Scientist: The target is an Smr domain-containing protein from Mycoplasmopsis, possibly just one domain of it: MIMTKTIDLHKLNVEQATSKVILALSEAQEKKLTSLEIITGYGSGALRARTLELLESENLTYIEEGPMVIVYFFNNNEDENDDNFSDIEYQKKFQ

The starting design is an antibody Fv, numbered sequentially along each chain: VH: QVQLQESGPGLVAPSQSLSITCTVSGFSLTSFAVNWVRQPPGKGLEWLGMILFSGGTYYNSALKSRLSISKDNSKSQVFLKMNSLHTDDTARYYCARLGADEWGYWGQGTTLTVSS VL: DIVLTQSPASLSASVGETVTITCRASGNIEGLLAWYQQKQGKSPQLLVYYASSLADGVPSRFSGSGSGTQYSLKINSLQPDDFGSYYCQHLVGLEVTFGGGTKLEIK

The two are predicted to dock like this:
């Protein structure tokens, strides 16, 4: 079952946004979400930059798509489809 | 069943170091952050620090110079070390897991007394 | 560096009464606030997260509200099991802050 959550960082300062991202990552792990969509806004603003730094420091896989950063959780699928699913997610990240 | 259990020395002299272990079960330390919180007798809750999924650590800025948090993912253990103990460090020490509902899972706590 | 100020510090009430506990933040926290209950001799238990969402298993007589810098926990129809201490909590960046607590005692 594909489970996705979206959070919106618009109008938050960098510290508020960091807090919201960490809470959402914890929820994603507990609820075994397949992805987390993070609305950071357009461009290379401070919210986006800090979000990417946090995701990279946590070794998480993500893609950037318009005003969004999309995080994928490969370990939340627990069978042989995880290998195939991980290959698909890898290709999406680098296309 | 998600469980956390703290274990520590109970009594320590001033100026010495504290080591407390949080042993967890029912979840992986590679997927969940763990926090340390203390409570002096009759007082409120004070956050000490956290260790994130990847092992990154963050500390209460007032205590950062004395604190160290580490973990062993394969043993399901999180470690709290605090140096240069004072009598004001006497408290009950808890570990807690950050989850979907924030901190829904806490250990029962272990008491530390710092006394000469 | 957000400071959470809880009031009152202590409160006496009777079973069946309704009480409200407040938490004021020194800056806008956008509803990123949790409430915990701690009964004597026990670990804290989560009641409310994101200002107004009830944690699983929490009776509906508990409710959280607020926005910006002002937040409240309301307990309707107090039961004997509700007496204890209550704490608000905020995650600020990667640092956690608790309020000073409110002790709720039986009258």

How does it sit?

Colleague: Across a mostly helical face. The light chain covers the target from Leu12 to Leu23. Heavy CDR-H1 and CDR-H3 continue toward target Lys31, while CDR-H2 reaches target Leu25, Ser57 and Glu58. No binder here has been made or tested, so structures and binding effects alike are predictions.

Scientist: Heavy Gly99 grazes target Ser26, Glu27 and Glu30. Does Gly99Glu leave binding intact?

Colleague: No, it is predicted to impair binding severely, and no reliable pose emerges. A new carboxylate probably fits poorly beside two target glutamates.

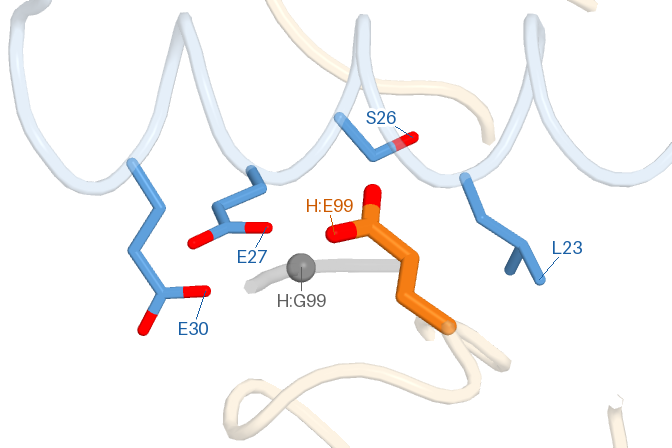
Heavy Gly99Glu overlaid on the parent pose near target Ser26, Glu27 and Glu30, with the old side chain gray, the new orange and target residues blue. Here and below, any dashes link polar atoms that lie close in one sampled model; some don't hold up in repeat predictions, and the text doesn't count them.

Scientist: Heavy Phe53 rests on target Leu25. Is the Phe53His mutant's binding stronger or weaker?

Colleague: Much weaker, in the prediction, with no dependable placement. The smaller, more polar ring likely makes a poor partner for leucine.

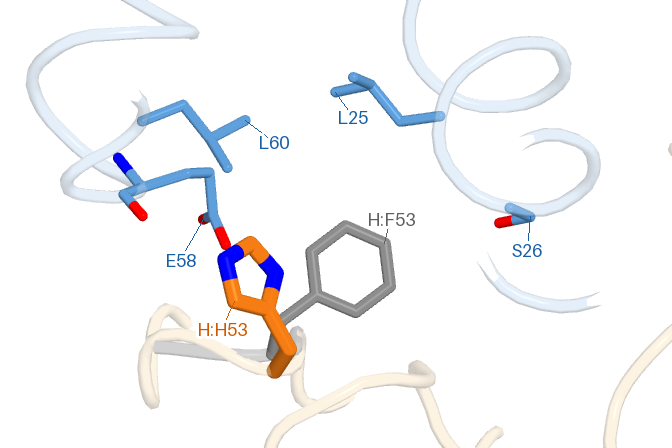
Heavy Phe53His overlaid on the parent pose near target Leu25 and Glu58.

Scientist: Heavy Leu52 lies against target Glu58. Heavy Ala100 touches target Glu27, Glu30 and Lys31, with a backbone hydrogen bond to Glu30. Is Leu52Val/Ala100Ser likely to strengthen binding?

Colleague: No, it probably weakens it greatly. The pose is uncertain, and this pair alone cannot show which mutation is responsible.

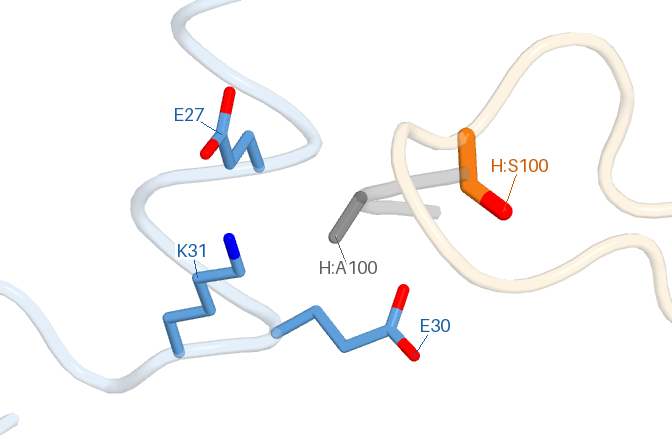
Heavy Ala100Ser overlaid on the parent pose near target Glu27, Glu30 and Lys31.

Scientist: Heavy Leu98 sits against target Ser26. Does the Leu98Ala mutant hold on as well as before?

Colleague: No, its predicted hold is far poorer, without a trustworthy pose. Alanine may be too short to fill the space against the helix.

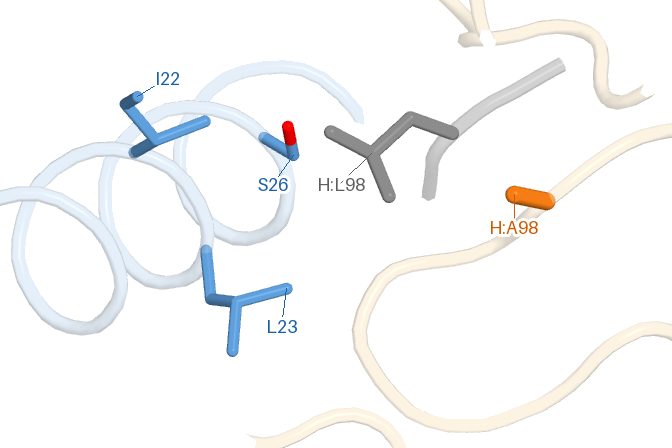
Heavy Leu98Ala near target Leu23 and Ser26.

Scientist: Take heavy Leu98 and Ala100 together, over target Ser26 and Glu30. Does Leu98Thr/Ala100Arg leave binding intact?

Colleague: No, predicted binding drops sharply and the placement is unclear. Arginine might seem suited to the nearby glutamates, but its bulk, the lost leucine, or both could outweigh that.

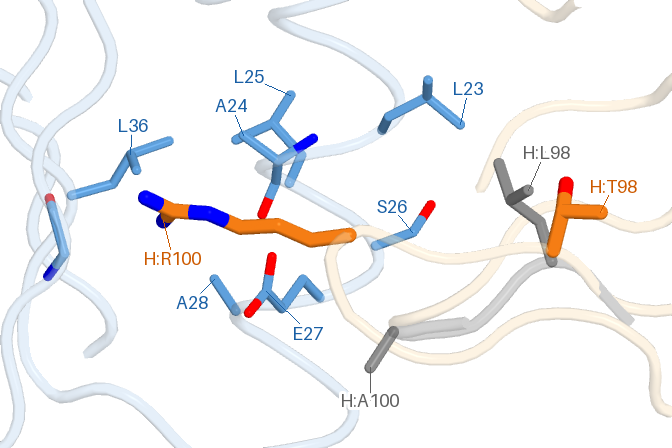
Heavy Leu98Thr/Ala100Arg overlaid on the parent pose near target Leu23, Ser26 and Glu27.

Scientist: Heavy Ser54 hydrogen-bonds to target Glu58 and the backbone of Ser57. Stronger or weaker with Ser54Ala?

Colleague: Much stronger, as modelled, so this becomes the parent sequence. Alanine keeps the backbone bond and packing with Glu58, and light Val92 gains contact with target Glu15. Perhaps the hydroxyl's bonds do not repay the cost of shedding its water.

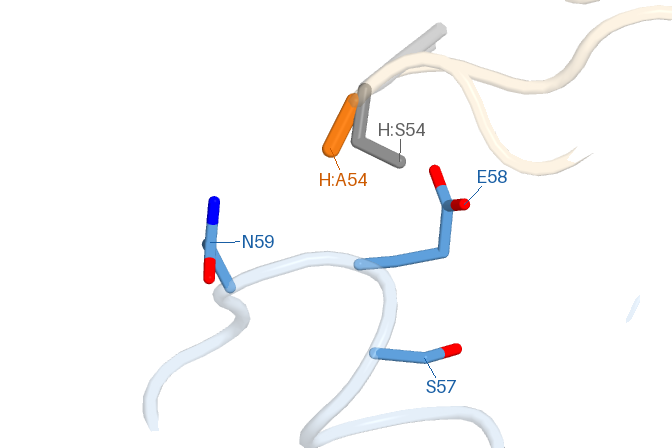
Heavy Ser54Ala near target Ser57 and Glu58.

Scientist: Heavy Asp101 sits close to the like charge of target Glu30, and heavy Leu98 still meets Ser26. Is heavy Leu98Gly/Asp101Ser likely to strengthen binding?

Colleague: No, it probably weakens it a great deal. Both new residues only skim the target, and heavy Ala100 loses target Glu27 and Glu30. Any relief from repulsion seems outweighed, plausibly because glycine loosens the loop and removes packing.

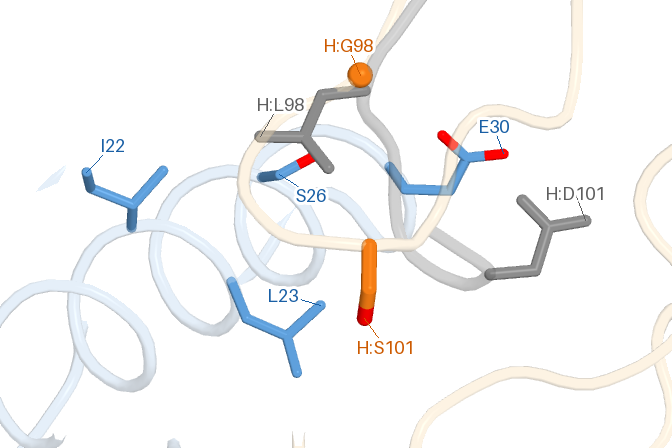
Heavy Leu98Gly/Asp101Ser near target Leu23, Ser26 and Glu30.

Scientist: Heavy Phe32 covers target Gln29 and Glu30, and light Leu94 covers target Thr18 and Ile22. Does heavy Phe32Glu/light Leu94Asp hold on as well?

Colleague: No, it is expected to hold far less well, and no pose is convincing. Either acid could hurt, one facing a glutamate and the other a hydrophobic isoleucine.

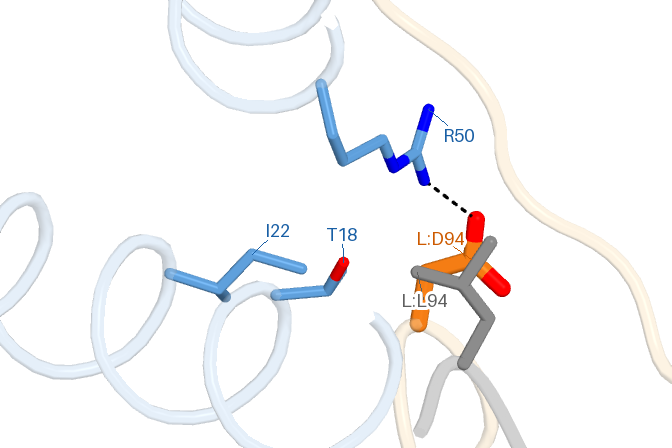
Light Leu94Asp near target Thr18 and Ile22.

Scientist: Heavy Phe53 now contacts target Leu25 and Glu58. Does Phe53Met leave binding intact?

Colleague: No, the prediction is impaired binding. Methionine retains a backbone bond to Glu58 but loses the packing on both residues. Together with histidine, this suggests a need for a broad, nonpolar ring.

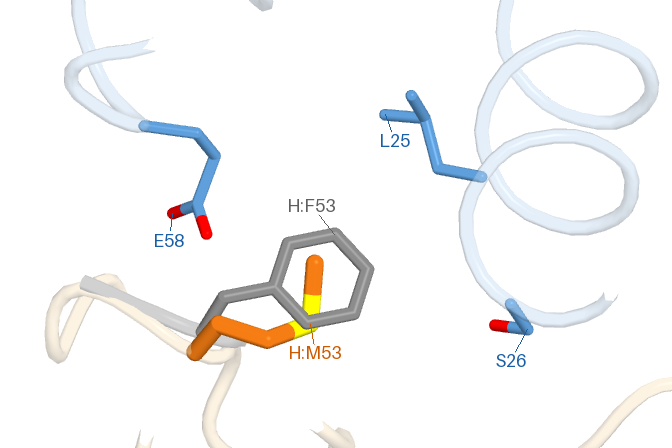
Heavy Phe53Met near target Leu25 and Glu58.

Scientist: Heavy Glu102 now only brushes target Leu23, while light Val92 lies on target Glu15 and Gln16. Stronger or weaker with heavy Glu102Met/light Val92Ile?

Colleague: Stronger, by prediction, and both join the parent sequence. The contacts stay the same, so they don't explain the gain. Removing a charge near leucine or slightly enlarging the light-chain residue could each help.

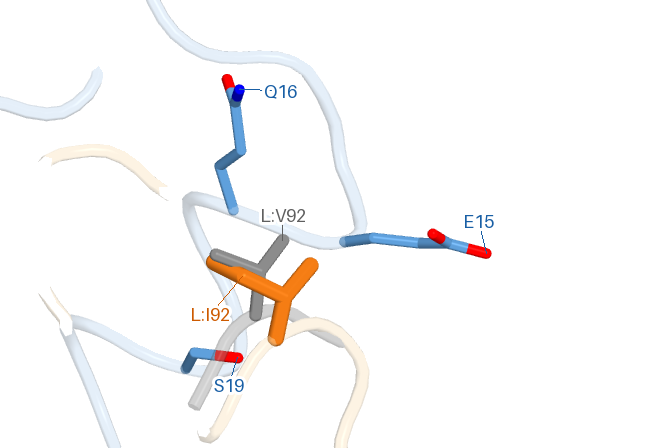
Light Val92Ile near target Glu15 and Gln16.

Scientist: Back at heavy Phe32, against target Gln29 and Glu30, is Phe32Trp likely to strengthen binding?

Colleague: No, it probably weakens it. Tryptophan keeps only Glu30, heavy Arg97 loses its salt bridge to that residue, and heavy Leu98 comes off target Ser26. The larger ring may displace its neighbours.

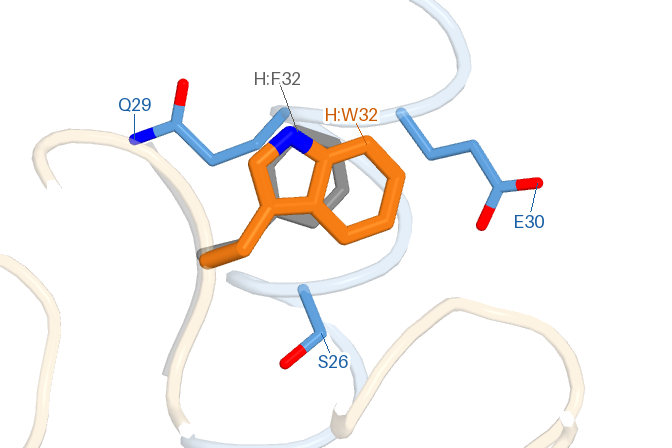
Heavy Phe32Trp near target Gln29 and Glu30.

Scientist: Heavy Gly56 makes a backbone hydrogen bond to target Glu58, and light Gly93 does so to target Glu15 and Ser19. Does heavy Gly56Thr/light Gly93Phe hold on as well?

Colleague: Yes, and the model has it holding even better, so both enter the parent sequence. Threonine adds hydrogen bonds to target Ser57 and Glu58. Phenylalanine gives up the Glu15 bond but spreads over target Ser19, Ile22 and Leu23, while light Leu94 leaves Ile22. Each seems to fill unused space, though their shares cannot be separated.

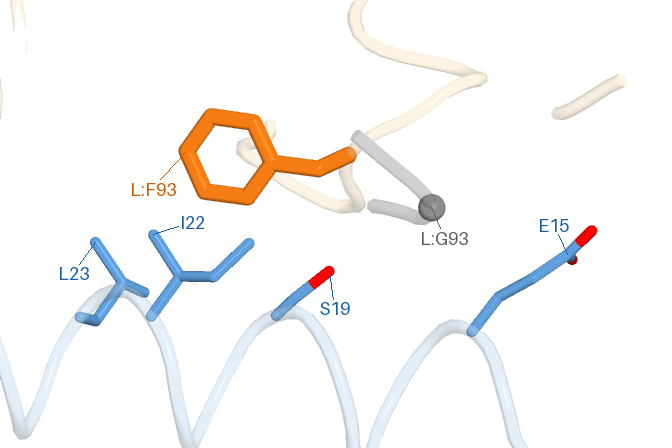
Light Gly93Phe near target Ser19, Ile22 and Leu23.

Scientist: Light Leu94 now has no lasting target contact. Does Leu94Ser leave binding intact?

Colleague: Yes, predicted binding is essentially untouched. Serine reaches target Glu15, but the position appears peripheral now. The parent sequence keeps leucine.

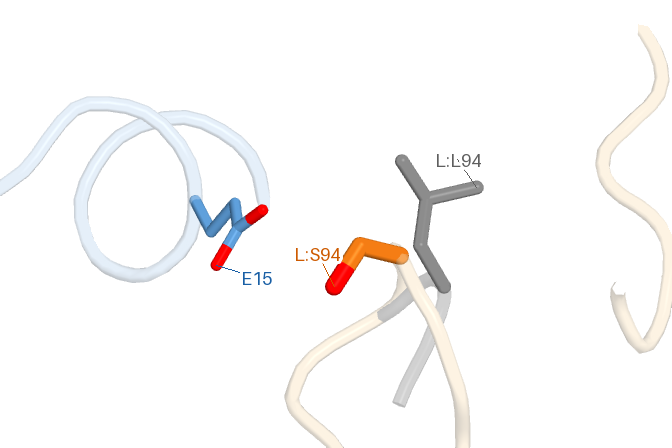
Light Leu94Ser near target Glu15.

Scientist: Heavy Ala100 rests on target Glu27 and Glu30. Light Glu30 touches target Leu12 and Gln16 and forms a salt bridge with Lys20. Stronger or weaker with heavy Ala100Ser/light Glu30Val?

Colleague: Neither; they compute as about equal, so the parent sequence stands. Serine trades packing for another hydrogen bond to target Glu30, which loses its bridge to heavy Arg97 but also its repulsion with heavy Asp101. Valine retains only Gln16. Gains and losses may cancel.

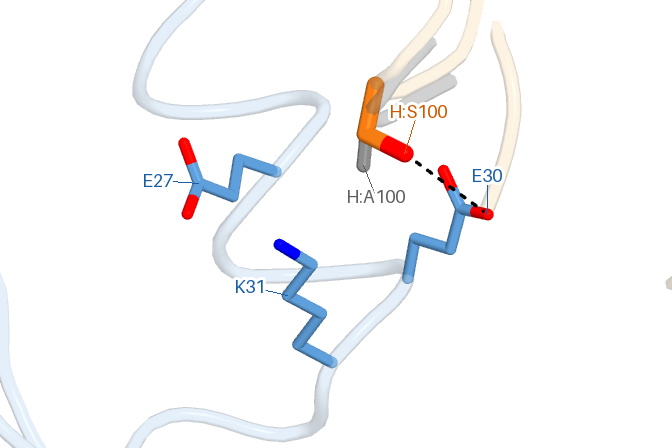
Heavy Ala100Ser near target Glu27 and Glu30.

Scientist: Heavy Ala54 and Thr56 both grip target Glu58, and Thr56 also bonds to Ser57. Is Ala54Pro/Thr56Gly likely to strengthen binding?

Colleague: No, it probably weakens it. Proline reaches target Leu60 but has no amide hydrogen for the backbone bond, and glycine forfeits threonine's side-chain bonds. Either loss could loosen the grip.

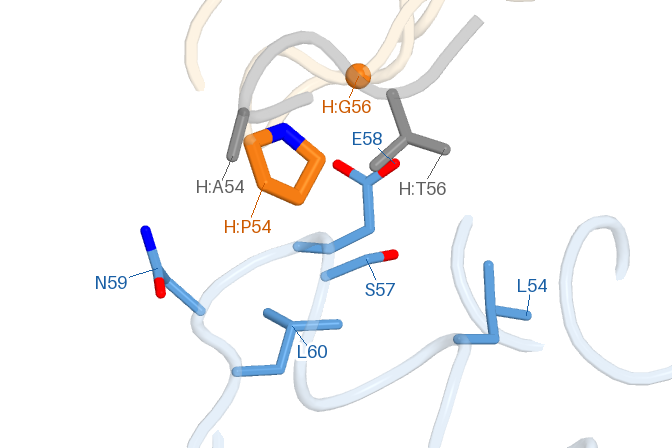
Heavy Ala54Pro/Thr56Gly near target Ser57, Glu58 and Leu60.

Scientist: Heavy Leu52 spans target Ile22 and Glu58, and heavy Gly99 just grazes target Ser26 and Glu30. Does Leu52Ser/Gly99Thr hold on as well?

Colleague: No, its modelled hold is much poorer. Serine bonds to Glu58 but leaves Ile22, as does heavy Met50, and threonine adds little contact. Lost hydrophobic cover or crowding at position 99 could be responsible.

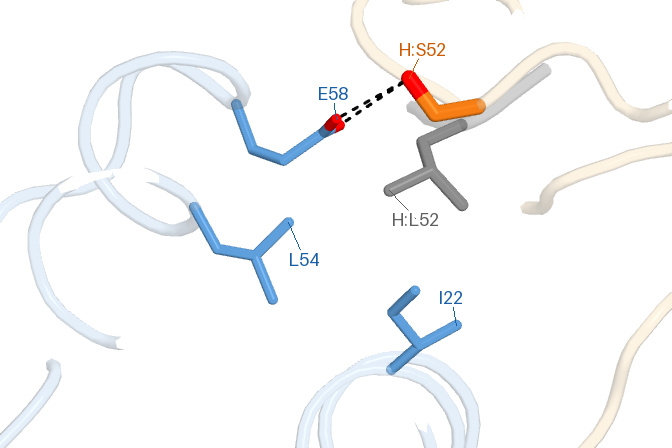
Heavy Leu52Ser near target Ile22 and Glu58.

Scientist: With heavy Ala100 on target Glu27 and Glu30, and light Leu94 free, does heavy Ala100Ser/light Leu94Ser leave binding intact?

Colleague: Yes, it is predicted to be much the same, and neither mutation is kept. The heavy serine bonds to target Glu30 and the light one touches target Glu15. This tolerance points to heavy Leu52Val as the earlier pair's problem, although the parent sequence has since changed.

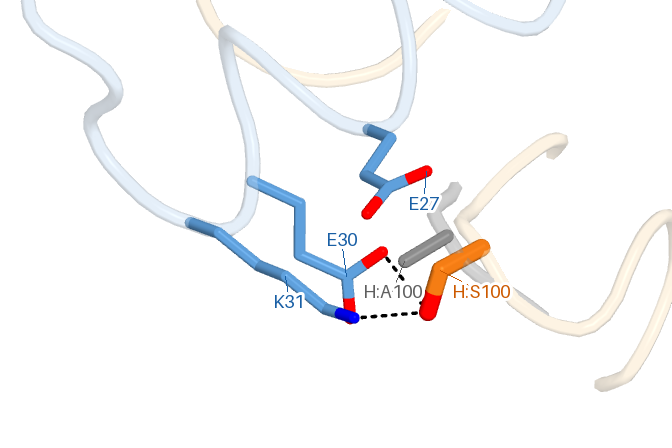
Heavy Ala100Ser near target Glu27, Glu30 and Lys31.

Scientist: Heavy Tyr58 leans on target Ile22, and heavy Arg97 forms the salt bridge with target Glu30. Stronger or weaker with Tyr58Ser/Arg97Val?

Colleague: Far weaker, the prediction says. Neither replacement keeps a stable contact, and heavy Met50 also loses Ile22. Hydrophobic cover and charge pairing disappear together, so either may matter.

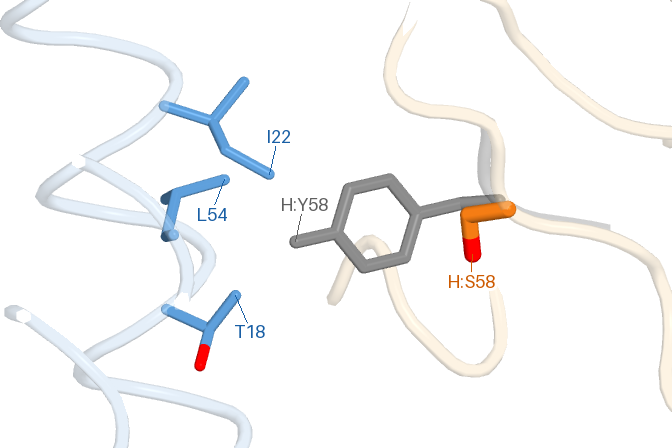
Heavy Tyr58Ser near target Thr18 and Ile22.

Scientist: Which design comes out best?

Colleague: The one carrying heavy Ser54Ala/Gly56Thr/Glu102Met and light Val92Ile/Gly93Phe. Its interface is confidently modelled, and its predicted binding far exceeds the start's: VH: QVQLQESGPGLVAPSQSLSITCTVSGFSLTSFAVNWVRQPPGKGLEWLGMILFAGTTYYNSALKSRLSISKDNSKSQVFLKMNSLHTDDTARYYCARLGADMWGYWGQGTTLTVSS VL: DIVLTQSPASLSASVGETVTITCRASGNIEGLLAWYQQKQGKSPQLLVYYASSLADGVPSRFSGSGSGTQYSLKINSLQPDDFGSYYCQHLIFLEVTFGGGTKLEIK

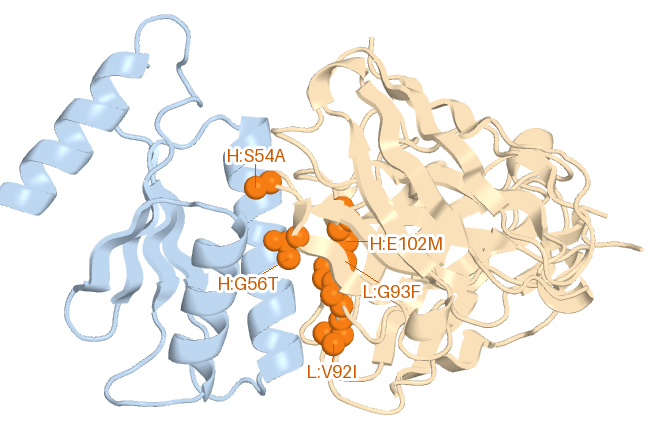
The final complex, with the target pale blue, the binder pale orange and the changed side chains as orange spheres.

Scientist: So what does this target want?

Colleague: The predictions favor large nonpolar side chains over target Ile22, Leu23, Leu25 and Ser26. Heavy Phe53 and Leu98 have the most direct support. Heavy Leu52, heavy Tyr58 and light Phe93 fit the pattern, though they change only in pairs.

Around target Ser57 and Glu58, they favor CDR-H2 backbone hydrogen bonds, with alanine at heavy 54 and probably threonine at heavy 56. Near target Glu30, they favor phenylalanine at heavy 32, glycine at heavy 99, a small residue at heavy 100 and probably the positive charge of heavy Arg97. Light 94 tolerates serine once light Phe93 is present.

They disfavor new acids beside target Glu27 and Glu30, extra bulk at heavy 32, and trimming the central hydrophobic side chains, even in exchange for a hydrogen bond.